Designing a nanobody against carbon monoxide dehydrogenase subunit G

The target was carbon monoxide dehydrogenase subunit G from Micrococcales, or possibly one domain of it.

Target sequence: MAGHELLLTRDVDAPPEAIWRVLTDLDNAPRNLSQVVSIERIGGDGYGPGTRWRETRTMFGRSEAQEMWVESVDPPRATVVRAQAGGVDYTTTFEVTPRDGGSRITMRFAGAQQAPSVLQRLAWTVLGPIGMRVTRKAMQGDLDDIAAAAESLN

Starting nanobody (VHH): QVQLQESGGGLVQAGDSLRLSCTTSGSTFGFDVVGWFRQAPGEEREFGASIDIDGGTFYADSVKGRFTISRDNAKNTVYLQMNSLKAEDTAVYYCAAVRLVLGYFPLGKAYWGQGTQVTVSS

The two are predicted to dock like this:
């Protein structure tokens, strides 16, 4: 109840394995995702449960970094990525479903606050949905970039 | 370390206009969403208006058509132009800012200013 959720889908003209390669290729994320500046690995190797990195993005003229980690993988179908910041637990779930002539990516993003103060709850309740409009645009951009990268792999 | 400071409040007469400012310090460049809230004596703090980083604006019904929110990113400042003020607009006005888009995942942490008093006499 103390959270917000976004669900986006994108049809992609590529097999699930191509999408999976793009999704899990942390080292090339700055090349594939236009909003990502850099990836700094913190723990783990490859891409699997416990892999942790710091991701730096530039958006609206500023650069900010966030630590993220992999909670689970089910190649080439699904992965769950976590982050925690500012009293909010974030969960991003990617699902890749094969379809005739290609695939569909489903991206579910959820943020939930833990024990917010009265003023934090007020701000989150009123301004949160407005801010999620901006988040949705960023997520769509990432999905478009993932689709383009996966399609270029044939 | 991030601070918001409201200014521009004061005593005015019904029908007057007033412009409030909300300036950020301790952070480079603005927030994803900035909003104005107000609190009349004995009442809960209520939403008035907001503006997002893309310039989209949202207004509570009670102020729609009378208040206009705008932002100047070069000055790290958000304005609330209040026209046709009424006695019921008397309140402490607070700005709040939320970072809901941060890298890949947004932050929900909100920052609040200390408020500026607006008093509208009839």
């Amino acid at each position: 109840m103390a959270g917000h959720e976004l669900l986006l889908t994108r049809d992609v003209d590529a097999p699930p394995e191509a999408i999976w390669r793009v999704l899990t290729d942390l080292d090339n994320a700055p090349r594939n995702l236009s909003q990502v500046v850099s990836i700094e690995r913190i723990g783990g190797d490859g891409y699997g449960p416990g892999t942790r990195w710091r991701e730096t993005r530039t958006m609206f003229g500023r650069s900010e970094a966030q630590e993220m980690w992999v909670e689970s993988v089910d190649p080439p179908r699904a992965t769950v990525v976590r982050a925690q910041a500012g009293g909010v637990d974030y969960t991003t779930t990617f699902e890749v479903t094969p379809r005739d002539g290609g695939s569909r990516i489903t991206m579910r993003f959820a943020g939930a606050q833990q024990a917010p103060s009265v003023l934090q709850r007020l701000a989150w309740t009123v301004l949160g949905p407005i801010g999620m409009r901006v988040t949705r645009k960023a997520m769509q951009g990432d999905l478009d970039d993932i689709a383009a990268a996966a399609e270029s792999l044939n | 370390q991030v601070q918001l400071q409201e200014s521009g409040g004061g005593l005015v007469q019904a029908g007057d206009s007033l412009r409030l400012s909300c300036t950020t310090s301790g952070s480079t460049f603005g927030f994803d969403v900035v909003g104005w809230f107000r609190q009349a004596p004995g009442e809960e703090r209520e939403f008035g208006a907001s503006i997002d980083i893309d310039g989209g604006t949202f207004y509570a019904d009670s102020v729609k058509g009378r208040f206009t929110i705008s932002r100047d990113n070069a000055k790290n400042t958000v304005y609330l132009q209040m026209n046709s003020l009424k006695a019921e607009d008397t309140a402490v006005y607070y700005c709040a800012a939320v970072r809901l888009v941060l890298g890949y995942f947004p932050l929900g942490k909100a920052y609040w200013g200390q408020g500026t008093q607006v008093t509208v006499s009839s």

The site combined a largely hydrophobic helical stretch of the target, from L119 to D142, with strand residues such as R62, E64 and Y90 and the loops around F60 and G86. Numbering runs sequentially along each chain and follows no antibody scheme. Nothing here was measured: every structure and every effect on binding was computed. Each step tested one substitution in the incumbent, the best design up to that point.

Step 1. In mutant P106S, predicted target binding was roughly preserved. In the binder's CDR3, P106 had rested against target Y90 and F109, with a backbone hydrogen bond to Y90. Serine gave up Y90, kept F109 and reached target T135, while binder Y104 picked up target T92. These changes may have cancelled out, and the starting design remained the incumbent.

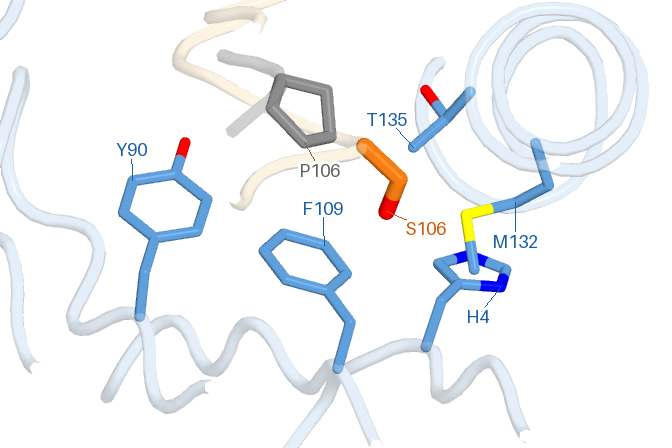
P106S, with the old side chain in gray, the new one in orange, and target residues including Y90, F109 and T135 in blue. In every panel, a dashed line is a polar contact in that particular model; a bond that most other predictions lack is treated as absent in the text.

Step 2. The next substitution was G35F, and the result was predicted to be a far looser binder than the incumbent. G35, in CDR1, had only grazed target L127. The variant could not be placed reliably on the target, so its contacts were unknown, but a phenyl ring plausibly had too little room so close to the helix. Glycine was kept.

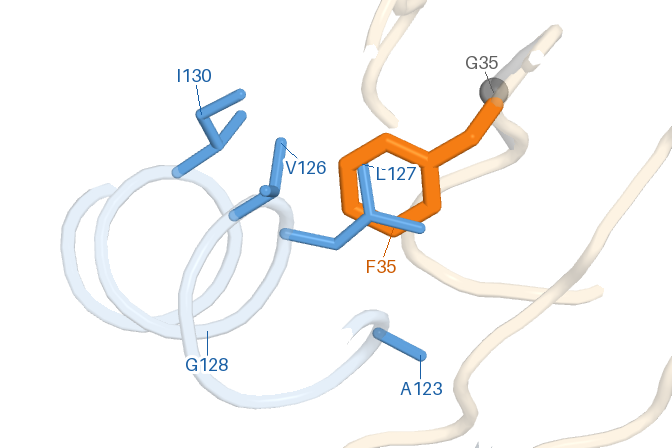
G35F, laid onto the earlier design's pose, near target V126, L127 and I130.

Step 3. The P106G variant's computed affinity was higher than the incumbent's. This CDR3 position lost its hydrogen bond and close packing, leaving only faint contact with target H4, Y90, F109 and T135. The gains lay elsewhere: binder F31, L102 and L107 met target R62, M59 and G131, respectively. Glycine allows backbone angles that proline forbids, and it may have let neighboring residues settle more favorably. P106G was carried forward.

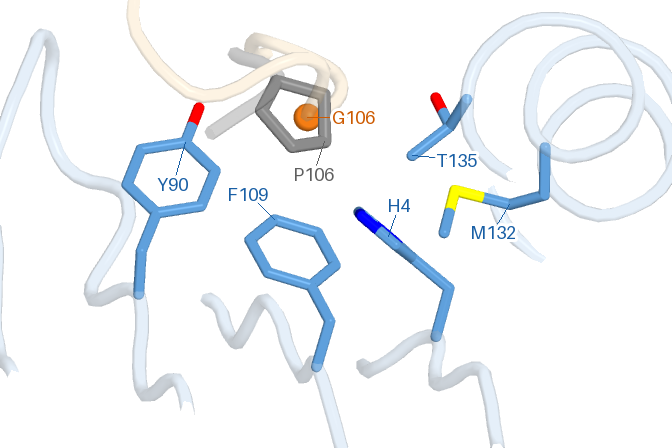
P106G among target H4, Y90, F109 and T135.

Step 4. For the A96Q variant, the predicted strength of binding shrank sharply. A96, at the base of CDR3, had lightly brushed target L127, and the variant gave no trustworthy bound structure. One possible explanation is that a longer, polar side chain fitted poorly into a tight hydrophobic space. Alanine stayed.

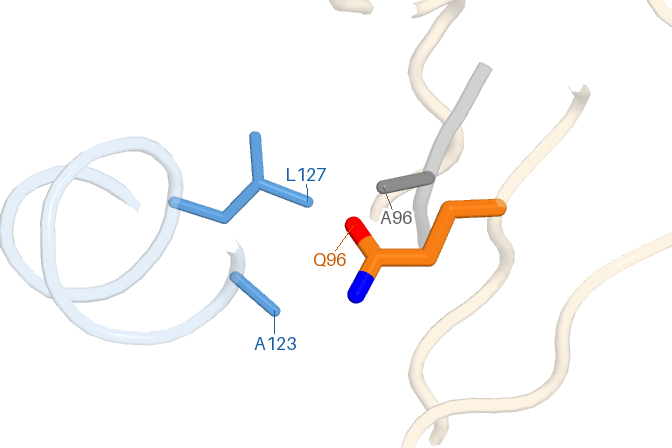
A96Q beside target A123 and L127.

Step 5. In mutant L107N, modelled target binding was diminished. The CDR3 leucine had nestled against target H4, G128, G131 and M132. Asparagine retained only the backbone hydrogen bond to target Y90. Binder F105 gained target W124 and G128, but other contacts disappeared, including a salt bridge from binder D54 to target R133. Glycines leave a shallow hollow on a helix, which leucine probably filled better than a polar amide could. The substitution was dropped.

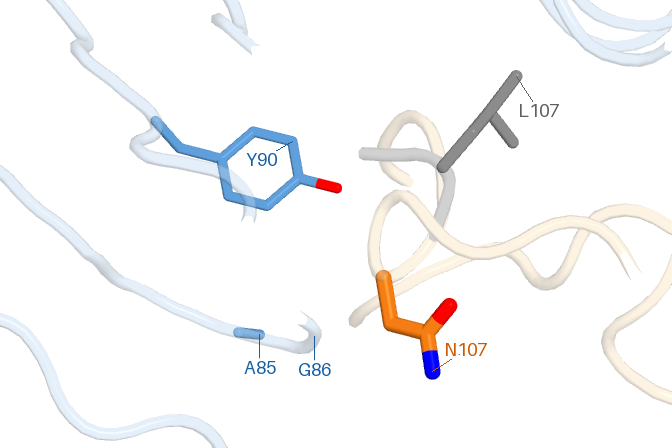
L107N, with the old binder laid onto the new pose, near target A85, G86 and Y90.

Step 6. When G106Y was evaluated, the result was a looser predicted binder than the incumbent. Despite its size, tyrosine merely skimmed target Y90 and F109, and it lost glycine's light contact with H4 and T135. A new salt bridge from binder R99 to target E64 came with an approach to the like-charged target R62. The ring apparently cost CDR3 some freedom while adding little packing, and G106 was retained.

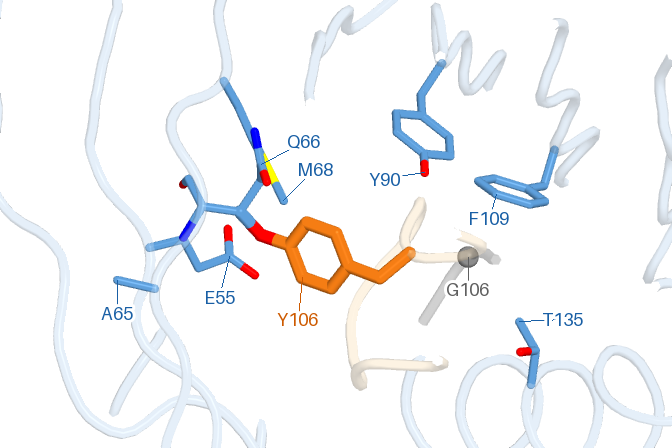
G106Y with target Q66, M68, Y90 and F109.

Step 7. The G108F variant's expected affinity was far lower than the incumbent's. G108, in CDR3, had made a backbone hydrogen bond to target W124. Phenylalanine kept it, added another to target Y90 and pressed against W124 and M132. However, binder L107 came away from target H4, G128 and G131. The ring may have displaced this leucine, echoing step 5: a residue can gain contacts at a valuable neighbor's expense. The incumbent was unchanged.

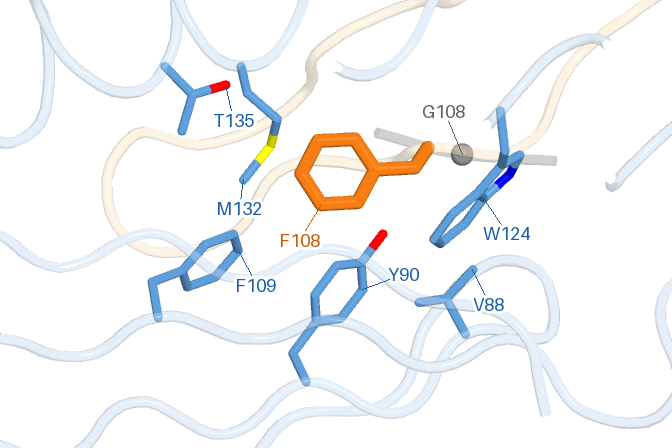
G108F among target Y90, W124 and M132.

Step 8. For the D54Y variant, the computed strength of binding grew. In CDR2, D54 had formed a salt bridge with target R133, whereas tyrosine lay against target F60 and V134. Salt bridges open to water often contribute little, so covering this hydrophobic patch with an aromatic ring was probably worth more. D54Y joined P106G in the incumbent.

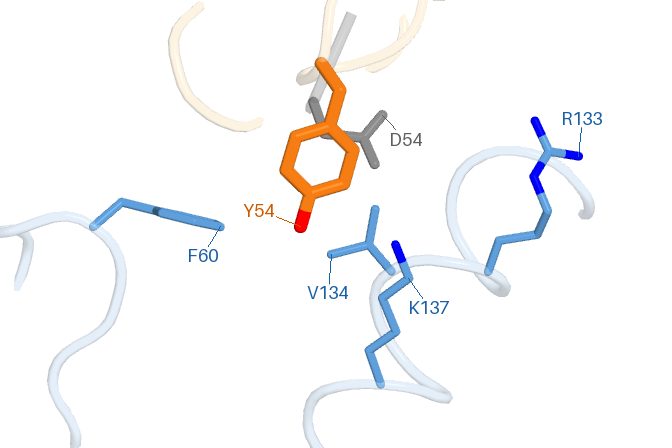
D54Y with target F60, R133, V134 and K137.

Step 9. In mutant F105M, predicted target binding was essentially preserved. F105, in CDR3, had contacted target R57, M59, T135, A138 and M139. Methionine packed only with M59 and A138 but kept the backbone hydrogen bond to T135. A flexible hydrophobic chain seemed an adequate stand-in for the ring, though without a clear gain F105 stayed.

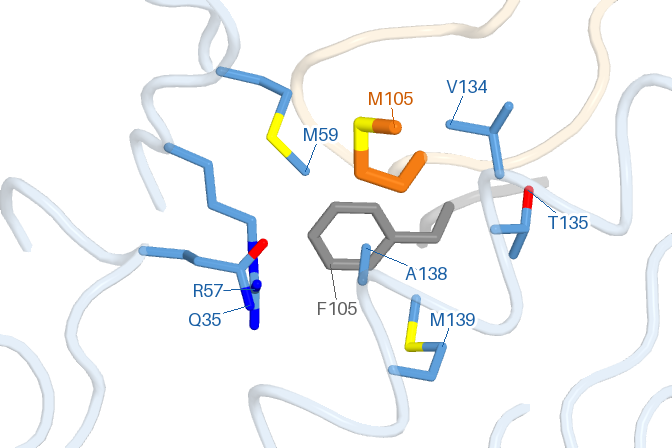
F105M near target R57, M59, T135 and A138.

Step 10. With R99H, the nanobody was predicted to be about as tight a binder as the incumbent. The CDR3 arginine had held its positive charge near target R62. Histidine instead formed hydrogen bonds with target R62 and E64, and binder L102 also reached R62. The contacts did not explain why this apparently better match brought no benefit. R99 remained.

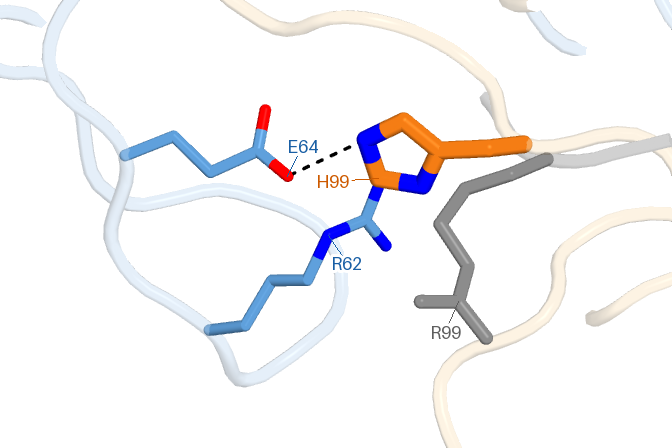
R99H beside target R62 and E64.

Step 11. The K109P variant's modelled affinity was much the same as the incumbent's. K109, in CDR3, had lain along target G87, Q113 and Q120, while proline met only G86. The lysine's contacts therefore seemed dispensable, unless proline's rigidity compensated for them. The substitution was not adopted.

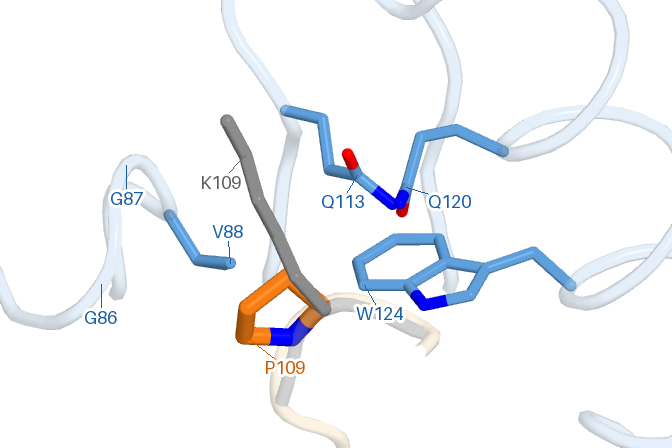
K109P with target G86, G87, Q113 and Q120.

Step 12. For the V33T variant, the expected strength of binding persisted at about the same level. At this CDR1 position, both residues sat against target L127 and I130. Threonine shares valine's branched shape, which presumably mattered more than its added hydroxyl. The incumbent kept V33.

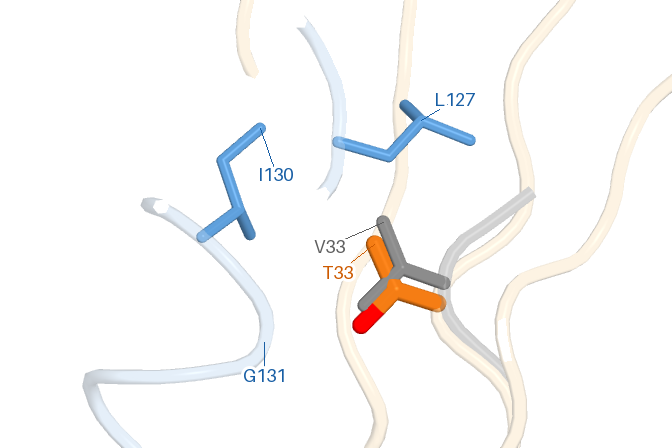
V33T near target L127, I130 and G131.

Step 13. In mutant K109E, computed target binding was greatly diminished. Like proline, glutamate exchanged target G87, Q113 and Q120 for G86. In addition, binder Y104 lost target Q66, and binder V101 gained target Y90. Since proline had been tolerated, the negative charge was a likelier cause than the missing lysine, although the contacts revealed no repelling partner. K109 was retained.

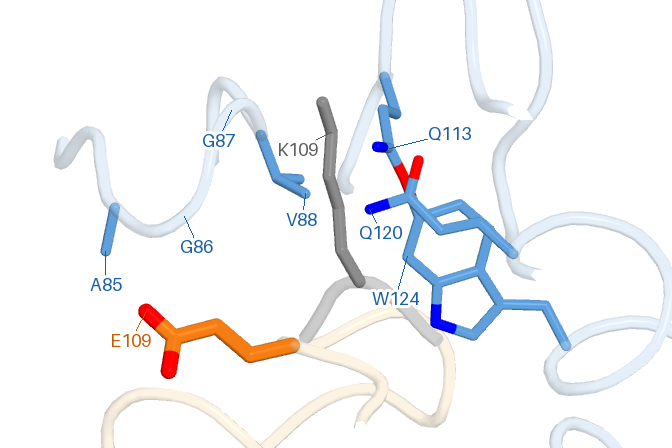
K109E among target G86, G87, Q113 and Q120.

Step 14. Testing G106N gave a far looser predicted binder than the incumbent. Glycine's glancing contacts with target H4, Y90, F109 and T135 became similarly light ones with G86, V88 and Y90. CDR3 gained some contacts, including a salt bridge from R99 to target E64, but binder V98, L102 and Y104 lost target A123, M59 and Q66, respectively. As asparagine is much smaller than tyrosine, loop conformation seemed a better explanation than bulk alone. G106 stayed.

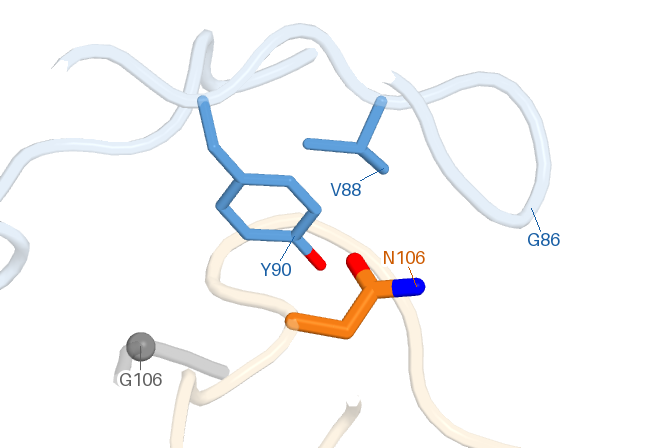
G106N, with the old binder laid onto the new pose, near target G86, V88 and Y90.

Step 15. The V98I variant's predicted affinity was higher than the incumbent's. In CDR3, valine had contacted target A123, W124 and L127, and isoleucine kept W124 and L127. Elsewhere, binder F31 left target F60 and R62, binder F29 met R62, binder D32 formed a salt bridge with it, and binder D52 reached target V134. The slightly larger side chain may have reseated the nanobody on the helix, with benefits in CDR1 and CDR2. V98I was accepted.

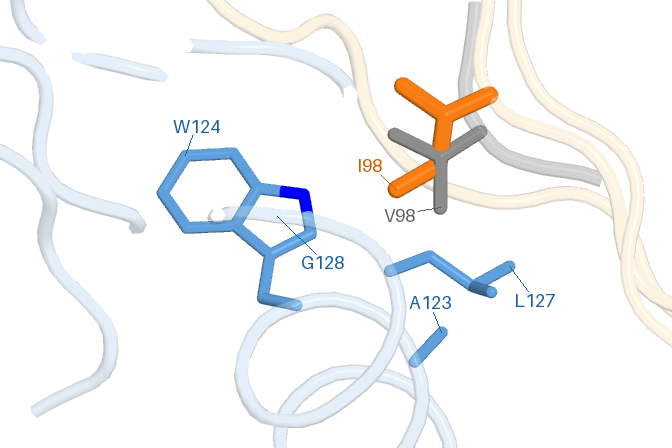
V98I beside target A123, W124, L127 and G128.

The best design overall combined D54Y, V98I and P106G. It was predicted to bind far better than the starting nanobody, and its interface was modelled with confidence.

Final nanobody: QVQLQESGGGLVQAGDSLRLSCTTSGSTFGFDVVGWFRQAPGEEREFGASIDIYGGTFYADSVKGRFTISRDNAKNTVYLQMNSLKAEDTAVYYCAAIRLVLGYFGLGKAYWGQGTQVTVSS

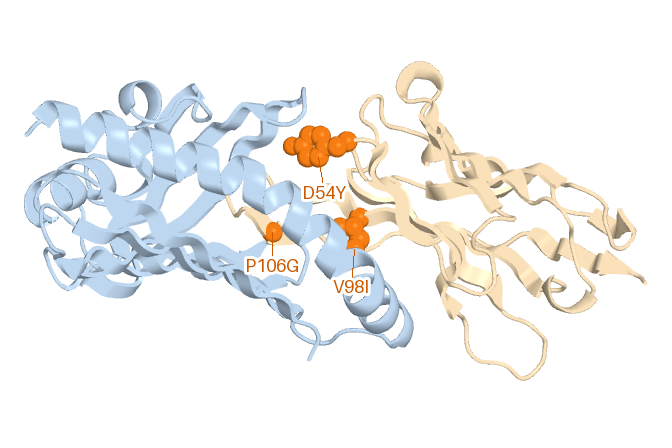
The whole final complex, with the target in pale blue, the binder in pale orange and the side chains that differ from the start as orange spheres.

The predictions favored a binder that covered the target's helical stretch with mostly hydrophobic side chains. On the binder, that meant leucine at 107 against target G128, G131 and M132, isoleucine at 98 against W124 and L127, and tyrosine at 54, which finished against V134 and K137. Binder framework residues F37, R45, F47 and W112 also lined this stretch, while binder L100, L102 and Y104 reached the strands, though none of these was varied. Position 105 accepted phenylalanine or methionine, 33 valine or threonine, and 99 arginine or histidine.

The predictions also favored keeping several binder positions small, with glycine at 35, 106 and 108 and alanine at 96. They weighed against aromatic rings in place of those glycines, amide side chains at 96, 106 or 107, and glutamate at 109.